The target is a Bacteroidota protein containing an extracellular endo-alpha-(1→5)-L-arabinanase C-terminal domain.

Target sequence: MKLFITLLLCGFGLISNAQTSKELIGKWKLVKETKDGVVTTPTDVYQVFMEDGIFQGINGSNSRKGKWKLSDDNKELTIKISIISIKFSVDYFDAKKRTISSDKTGKLEYVKVE

Starting binder, a nanobody numbered sequentially along its chain: QWQLVESGGGLVQAGGSLRLSCTASGRSESYNMMGWYRQTAGNEREWVAFIDSGGSTAYADSVKGRFTISRDNAKNTVYLQMNSLKPEDTAVYYCARIELGIKSAQDRTYWGQGTPVTVSS

Predicted structure:
Amino acid sequence: MKLFITLLLCGFGLISNAQTSKELIGKWKLVKETKDGVVTTPTDVYQVFMEDGIFQGINGSNSRKGKWKLSDDNKELTIKISIISIKFSVDYFDAKKRTISSDKTGKLEYVKVE
Amino acid sequence: QWQLVESGGGLVQAGGSLRLSCTASGRSESYNMMGWYRQTAGNEREWVAFIDSGGSTAYADSVKGRFTISRDNAKNTVYLQMNSLKPEDTAVYYCARIELGIKSAQDRTYWGQGTPVTVSS
């Protein structure tokens, strides 16, 4: 019988990059944007993370593809589009909600929808 | 909201060199790259080279080793040094600025008016 993980007390400190990367796979809806103290609630804006580091950004009928990578400590999400690497701080992450931020975008809050 | 002004085109013999310049002016902070496309009559514009704000570069296979893209951030100017020119390099060269729409999922491309380059044998 496999024992359950006694290290559960350290939550994210015990979650490997592979486990967090697996939980990131899927479609995430942007539900709140905070920049310079201004809050907005966009509609029809999504980020899709796929196997093999494939990324898709969606806004209504517009979409674009890129690559993604999560840092080994799960604290930095990089999205690469063409030759440009866009780095986000991962401020919060669980299987259903995530928050990222950058100087150019402000704070972006997502909920998982698929 | 971006203006791009190209210069440096002209007529040159095969094996020769030209340096193109593109000065950009405008008002936005974005993730962006600047570079060059070229176009021959009856064809779509062909990508040539890109440079981002951090100096990372990429080149089309047809120009690698012969063309060098560079930038001067203080002048907001991008250069294309074209060496060992071939008749196949004859085209109108367009400066481009590509601004990434992170939230919009749609890029915005700004074009210069083009500068003709003719490479004769």

All structures and outcomes described here are computed predictions about the interface, not measurements.

The first mutant of the binder is D52→S/D107→Y. In the starting design, which serves as the initial template, D52 in CDR2 lies against target I83, and D107 in CDR3 forms a salt bridge with target R64. Against the target, this mutant is predicted to perform worse than the template. It has no reliable modelled pose, so its contacts are unknown. Losing the salt bridge may contribute, but the two edits cannot be judged separately, and the template stays unchanged.

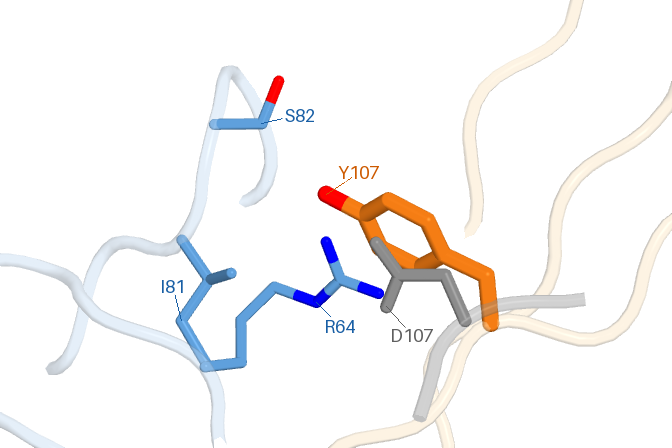
D107→Y is shown with the old side chain in gray, the new one in orange, and target R64, I81 and S82 in blue. The close-ups each come from a single predicted structure, whose polar contacts are dashed; a bond that most other predictions lack is treated as absent in the text.

In E29→F/Q106→Y, two polar residues become aromatic. Binder E29 in CDR1 only grazes target K104, whereas Q106 in CDR3 rests on target N62 and hydrogen-bonds to it. For predicted binding, the pair is strongly detrimental, and it is dropped. The mutant cannot be placed on the target with confidence. Tyrosine may fit poorly where glutamine pairs with the asparagine, although the edit at position 29 could also be responsible.

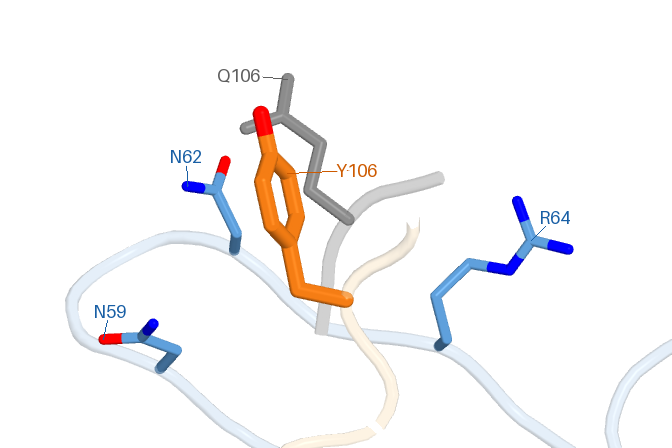
Q106→Y is shown with target N59, N62 and R64.

S104→D/Q106→M lies entirely within CDR3. Binder S104 lightly touches target N59 and N62, close to the hydrogen bond made by Q106. The expected effect on affinity is a large loss, and the template stands. Again, no dependable pose emerges. Methionine cannot reproduce the hydrogen bonding of an amide, and aspartate brings a charge to the edge of the interface, so either edit could be costly.

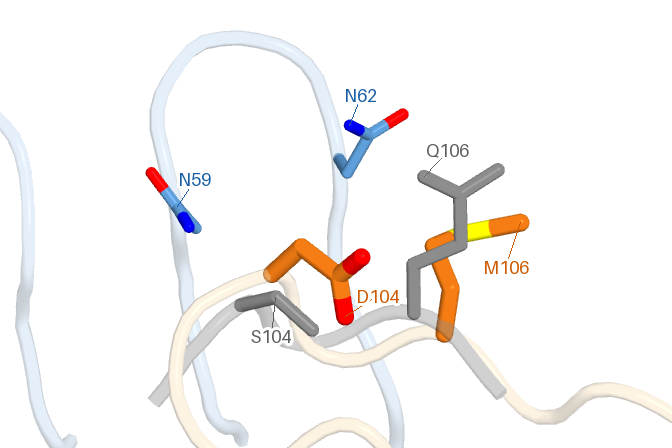
S104→D/Q106→M is shown with target N59 and N62.

The single edit A105→W enlarges a CDR3 residue that sits against target I58, N62 and S63. It seems to leave predicted affinity about the same, and the template is retained. The tryptophan spreads over target F55, G57, I58, R64 and I81, and binder I102 gains contact with target T105. However, hydrogen bonds are lost between the binder's G101 backbone and target R64, and between binder Q106 and target N62. The added packing and the lost bonds may roughly cancel.

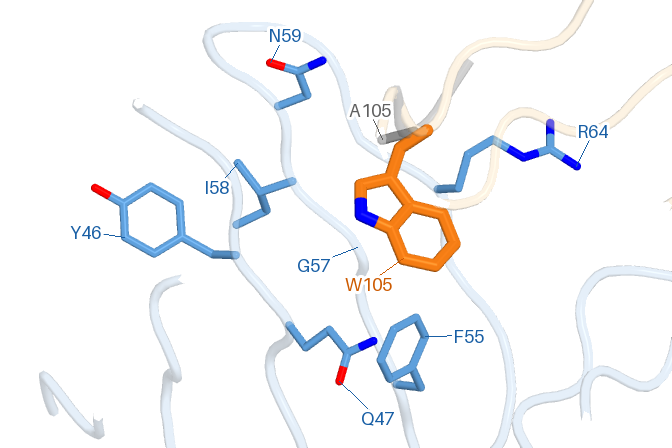
A105→W is shown with target Y46, Q47, F55, G57, I58, N59 and R64.

Y31→F/S56→R alters CDR1 and CDR2. Binder Y31 contacts target I84, I86 and K104, while S56 just brushes target I83. This mutant performs worse than the template in the prediction and is set aside. R56 hydrogen-bonds to the backbone of target S85, but F31 keeps only target I86 and K104. Binder D52 also leaves target I83, and G101 loses its bond to target R64. These scattered losses plausibly outweigh the new bond.

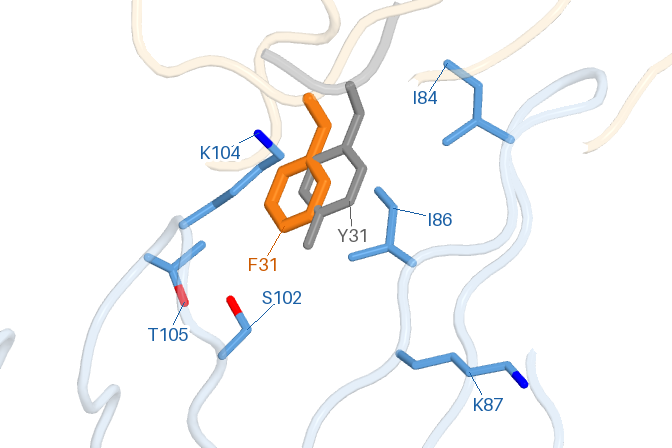
Y31→F is shown with target I84, I86, K87, S102, K104 and T105.

D52→S/A105→W replaces the aspartate beside target I83 and the alanine beside target I58, N62 and S63. For modelled binding, the combination is beneficial, and it becomes the template. S52 touches target I83 and I84. W105 covers target F55, G57, I58, R64 and I81 and hydrogen-bonds to the backbone of target Y46. The bonds from binder G101 and Q106 are again lost, and the backbone bond to target N59 passes from binder K103 to S104.

Because A105→W alone is neutral, the comparison credits D52→S, at least when tryptophan is present. A small, uncharged serine probably suits the target's hydrophobic isoleucines better than a carboxylate, which is costly to withdraw from water.

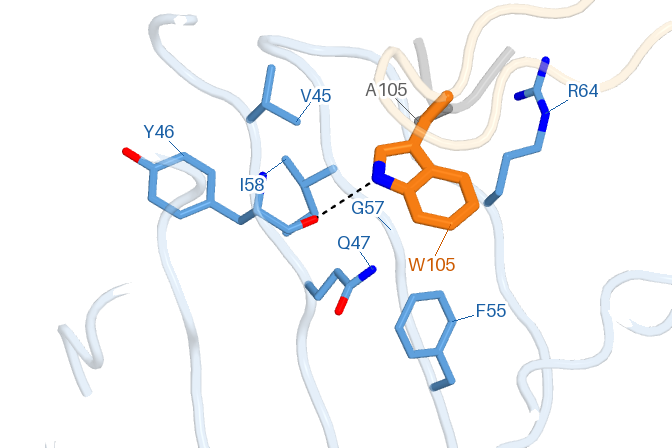
A105→W is shown with target V45, Y46, Q47, F55, G57, I58 and R64.

On this template, I102→V/D107→Y shortens a residue lying on target I86 and T105 and replaces the salt-bridge partner of target R64. The expected effect on affinity is a large gain, and both edits are carried forward. V102 keeps the same neighbors, and Y107 lies against target R64, as aromatic rings often do with arginine. Binder Y31 leaves target I84 and hydrogen-bonds to target S102. Binder K103 shifts from target L108 to L30 and recovers the backbone bond to target N59.

Neither edit can be credited alone. The template now contains both edits of the first mutant, which suggests that their value depends on the residues at binder positions 102 and 105.

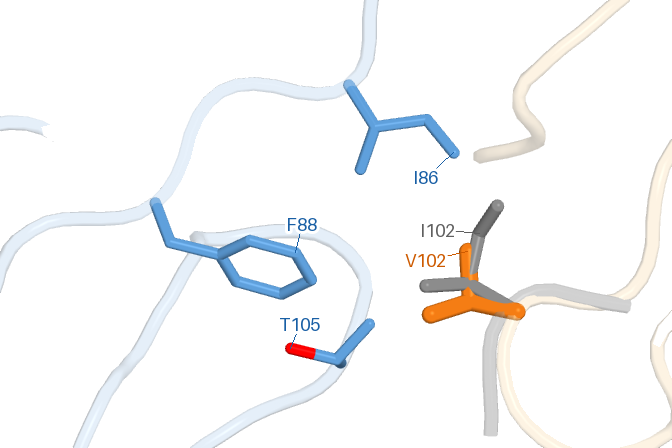
I102→V is shown with target I86, F88 and T105.

W105→I/Y107→Q exchanges two aromatic residues of CDR3. In the current template, W105 contacts target F55, G57, I58 and R64 and makes a backbone hydrogen bond to that arginine, on which Y107 also rests. The edits seem to diminish predicted affinity sharply and are not kept. The modelled placement is too uncertain to reveal contacts, but the smaller side chains presumably cannot cover the surface that the flat rings do.

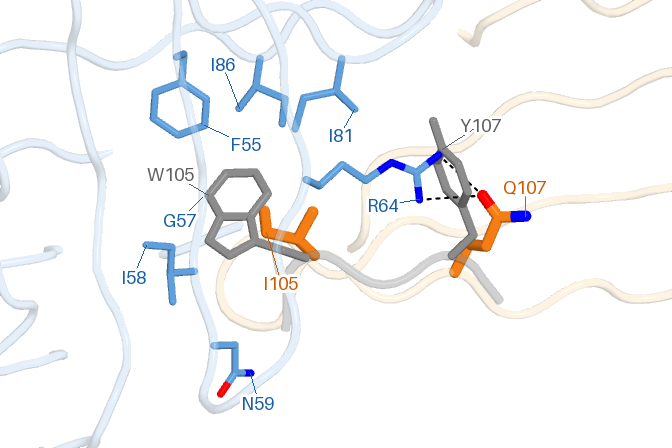
W105→I/Y107→Q is shown with target F55, G57, I58, N59, R64, I81 and I86.

K103→E/W105→Y reverses a charge and changes the ring lying over target G57 and its neighbors. Binder K103 lies along target L30 and E33 and forms a salt bridge with the latter. Against the target, the mutant is computed to perform worse than the template, which is retained. Y105 preserves the tryptophan's contacts, reaches target I81 and hydrogen-bonds to target Q47. E103 keeps the backbone bond to target N59 but places a negative charge near target E33. Repulsion is therefore the likelier cause, though it is not tested alone.

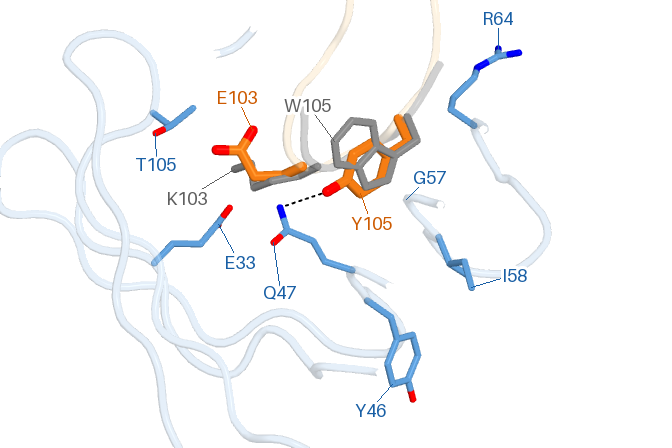
K103→E/W105→Y is shown with target E33, Y46, Q47, G57, I58, R64 and T105.

L100→I moves the branch point of a CDR3 side chain that touches target I81 and I84. For predicted binding, the edit is beneficial, and it joins the template. I100 keeps only target I84, while binder Y107 takes up contact with target I81. Leucine and isoleucine are equal in size and similarly hydrophobic, so the gain probably comes from shape, perhaps by giving the tyrosine room to settle.

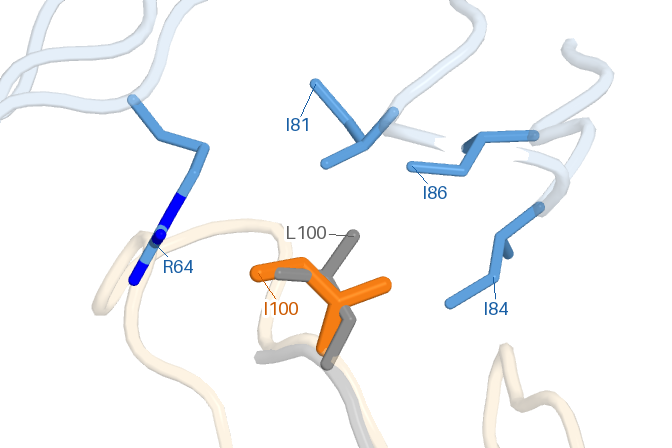
L100→I is shown with target R64, I81, I84 and I86.

Y31→W/W105→N enlarges one aromatic residue and makes another small and polar. Binder Y31 touches target I86 and K104 and bonds to target S102, while W105 spans target F55, G57, I58, R64 and I81. The expected effect on affinity is strongly detrimental, so the template stands. No trustworthy pose is obtained. Asparagine is probably a poor match for a largely nonpolar patch, and the bulkier ring at position 31 may add to the problem.

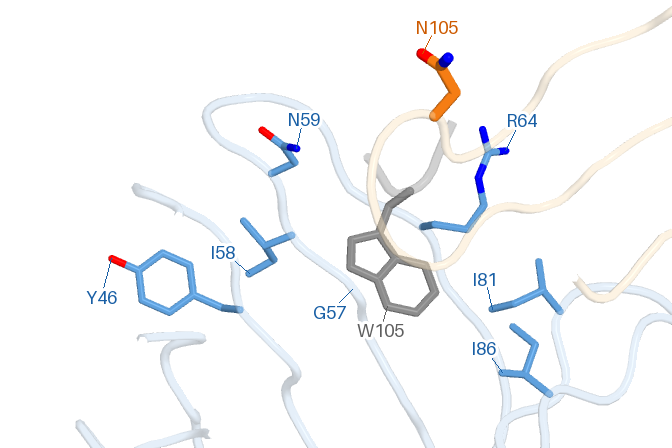
W105→N, with the mutant laid onto the template's pose, is shown with target Y46, G57, I58, N59, R64, I81 and I86.

K103→R/Y107→P changes the lysine paired with target E33 and the tyrosine resting on target R64 and I81. The pair seems to diminish modelled affinity greatly and is discarded. R103 keeps the salt bridge but loses target L30 and the backbone bond to target N59, and P107 touches only target R64. Binder F50 also leaves target I83, and W105 loses its backbone bond. Proline may distort CDR3, or arginine may fit less well despite its charge.

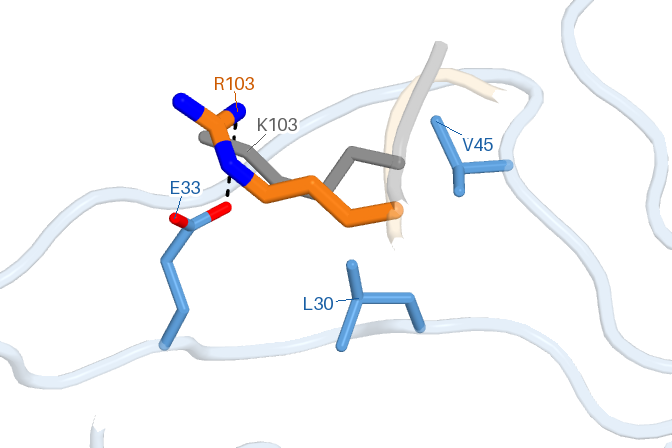
K103→R is shown with target L30, E33 and V45.

Y31→F/M33→A lies within CDR1, where Y31 hydrogen-bonds to target S82's distant sequence neighbor S102, and M33 stretches across target S82, I83 and I84. This mutant is predicted to perform far worse than the template and is not adopted. F31 contacts target I86, K104 and T105 but has no hydroxyl for the bond, and A33 scarcely reaches target I83 and I84. Both losses may matter, and a new contact between binder I100 and target I86 apparently does not compensate.

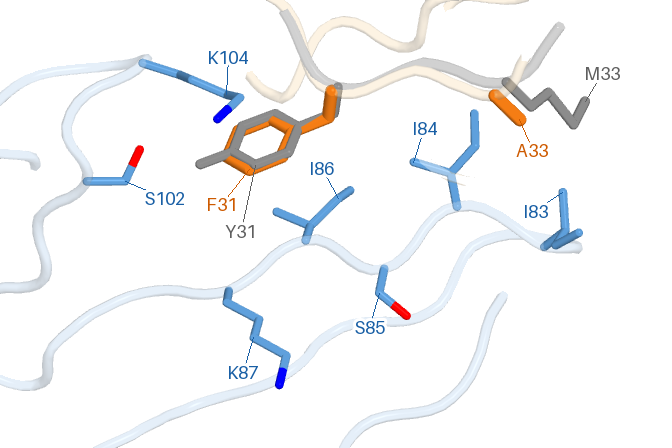
Y31→F/M33→A is shown with target I83, I84, S85, I86, K87, S102 and K104.

A58→W/K103→Q enlarges a CDR2 residue that hardly meets target I83 and neutralizes the partner of target E33. For computed binding, the combination is highly detrimental, leaving the template unchanged. W58 now lies against target I83, but binder F50 loses that contact. Q103 keeps its contacts with target L30 and N59, yet offers target E33 only a hydrogen bond. The mutant thus appears to give up a salt bridge while merely swapping one aromatic contact for another.

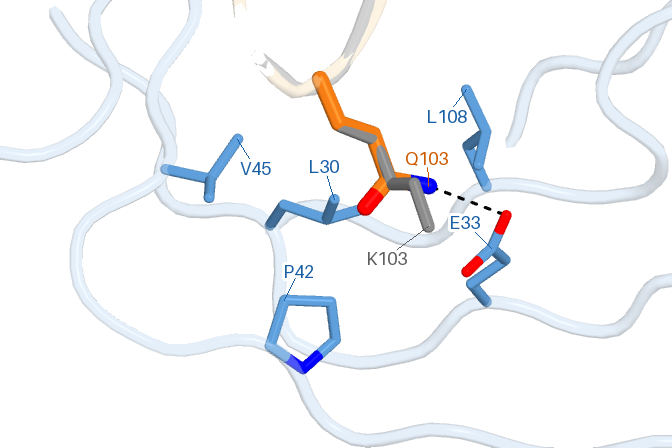
K103→Q is shown with target L30, E33, P42, V45 and L108.

S104→T/W105→E changes a serine in slight contact with target N59 and the tryptophan covering the patch around target F55 and I58. The expected effect on affinity is a large loss, and neither edit is kept. With no convincing pose, the reason remains uncertain. Glutamate is the stronger suspect, since it would put a charge on hydrophobic surface, even though target R64 is nearby.

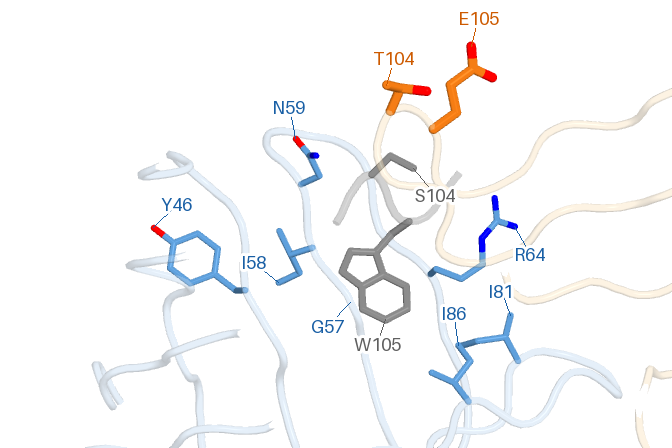
S104→T/W105→E, with the mutant laid onto the template's pose, is shown with target Y46, G57, I58, N59, R64, I81 and I86.

W105→A restores the starting residue in place of the ring that contacts target F55, G57, I58, R64 and I81. The edit seems to diminish predicted affinity severely and is rejected. A105 reaches only target R64 and I81 and lacks the backbone bond. The hydrogen bonds from binder Y31 to target S102 and from binder K103 to target N59 also disappear, although Y31 and I100 gain some packing. Tryptophan is neutral in the starting design but important here, probably because the surrounding edits favor an arrangement that depends on it.

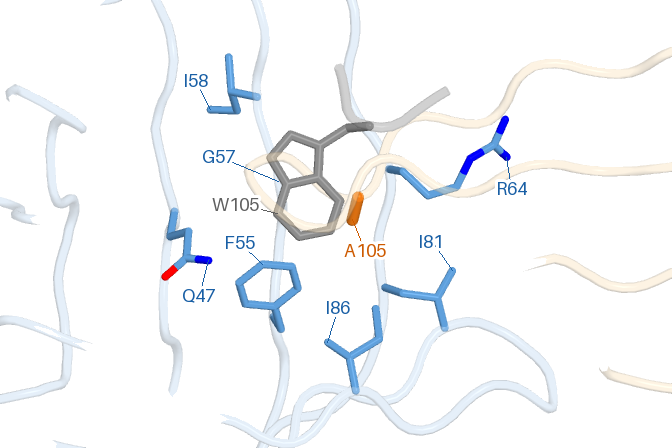
W105→A is shown with target Q47, F55, G57, I58, R64, I81 and I86.

The best design overall carries D52→S/L100→I/I102→V/A105→W/D107→Y. It is predicted to bind far better than the starting design, and its interface is modelled with confidence.

Final sequence: QWQLVESGGGLVQAGGSLRLSCTASGRSESYNMMGWYRQTAGNEREWVAFISSGGSTAYADSVKGRFTISRDNAKNTVYLQMNSLKPEDTAVYYCARIEIGVKSWQYRTYWGQGTPVTVSS

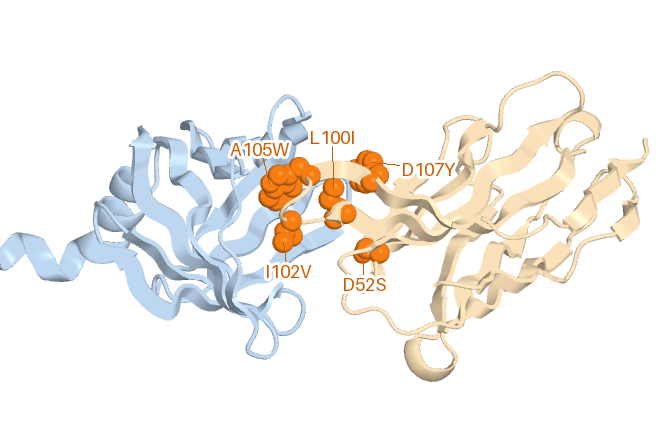
The whole final complex is shown with the target in pale blue, the binder in pale orange, and the side chains that differ from the start as orange spheres.

The predictions favor a binder that covers this target's hydrophobic surface and adds well-placed polar contacts. In CDR3, they favor tryptophan at 105 over target F55, G57, I58, R64 and I81, together with tyrosine at 107 against target R64 and I81. Branched aliphatic residues fill in alongside, with isoleucine at 100 on target I84 and valine at 102 on target I86, F88 and T105. Lysine at 103 supplies a positive charge for target E33, and glutamine at 106 meets target N62. In the other loops, tyrosine at 31 bonds to target S102, while methionine at 33, phenylalanine at 50 and a small, neutral serine at 52 gather around target I83.

The predictions disfavor a nonaromatic residue at binder position 105 once its neighbors are in place, and aspartate at 52 when that tryptophan is present. With less certainty, because the evidence comes from paired edits, they also argue against replacing binder K103, Y31 or Q106, shortening M33, or putting proline at 107.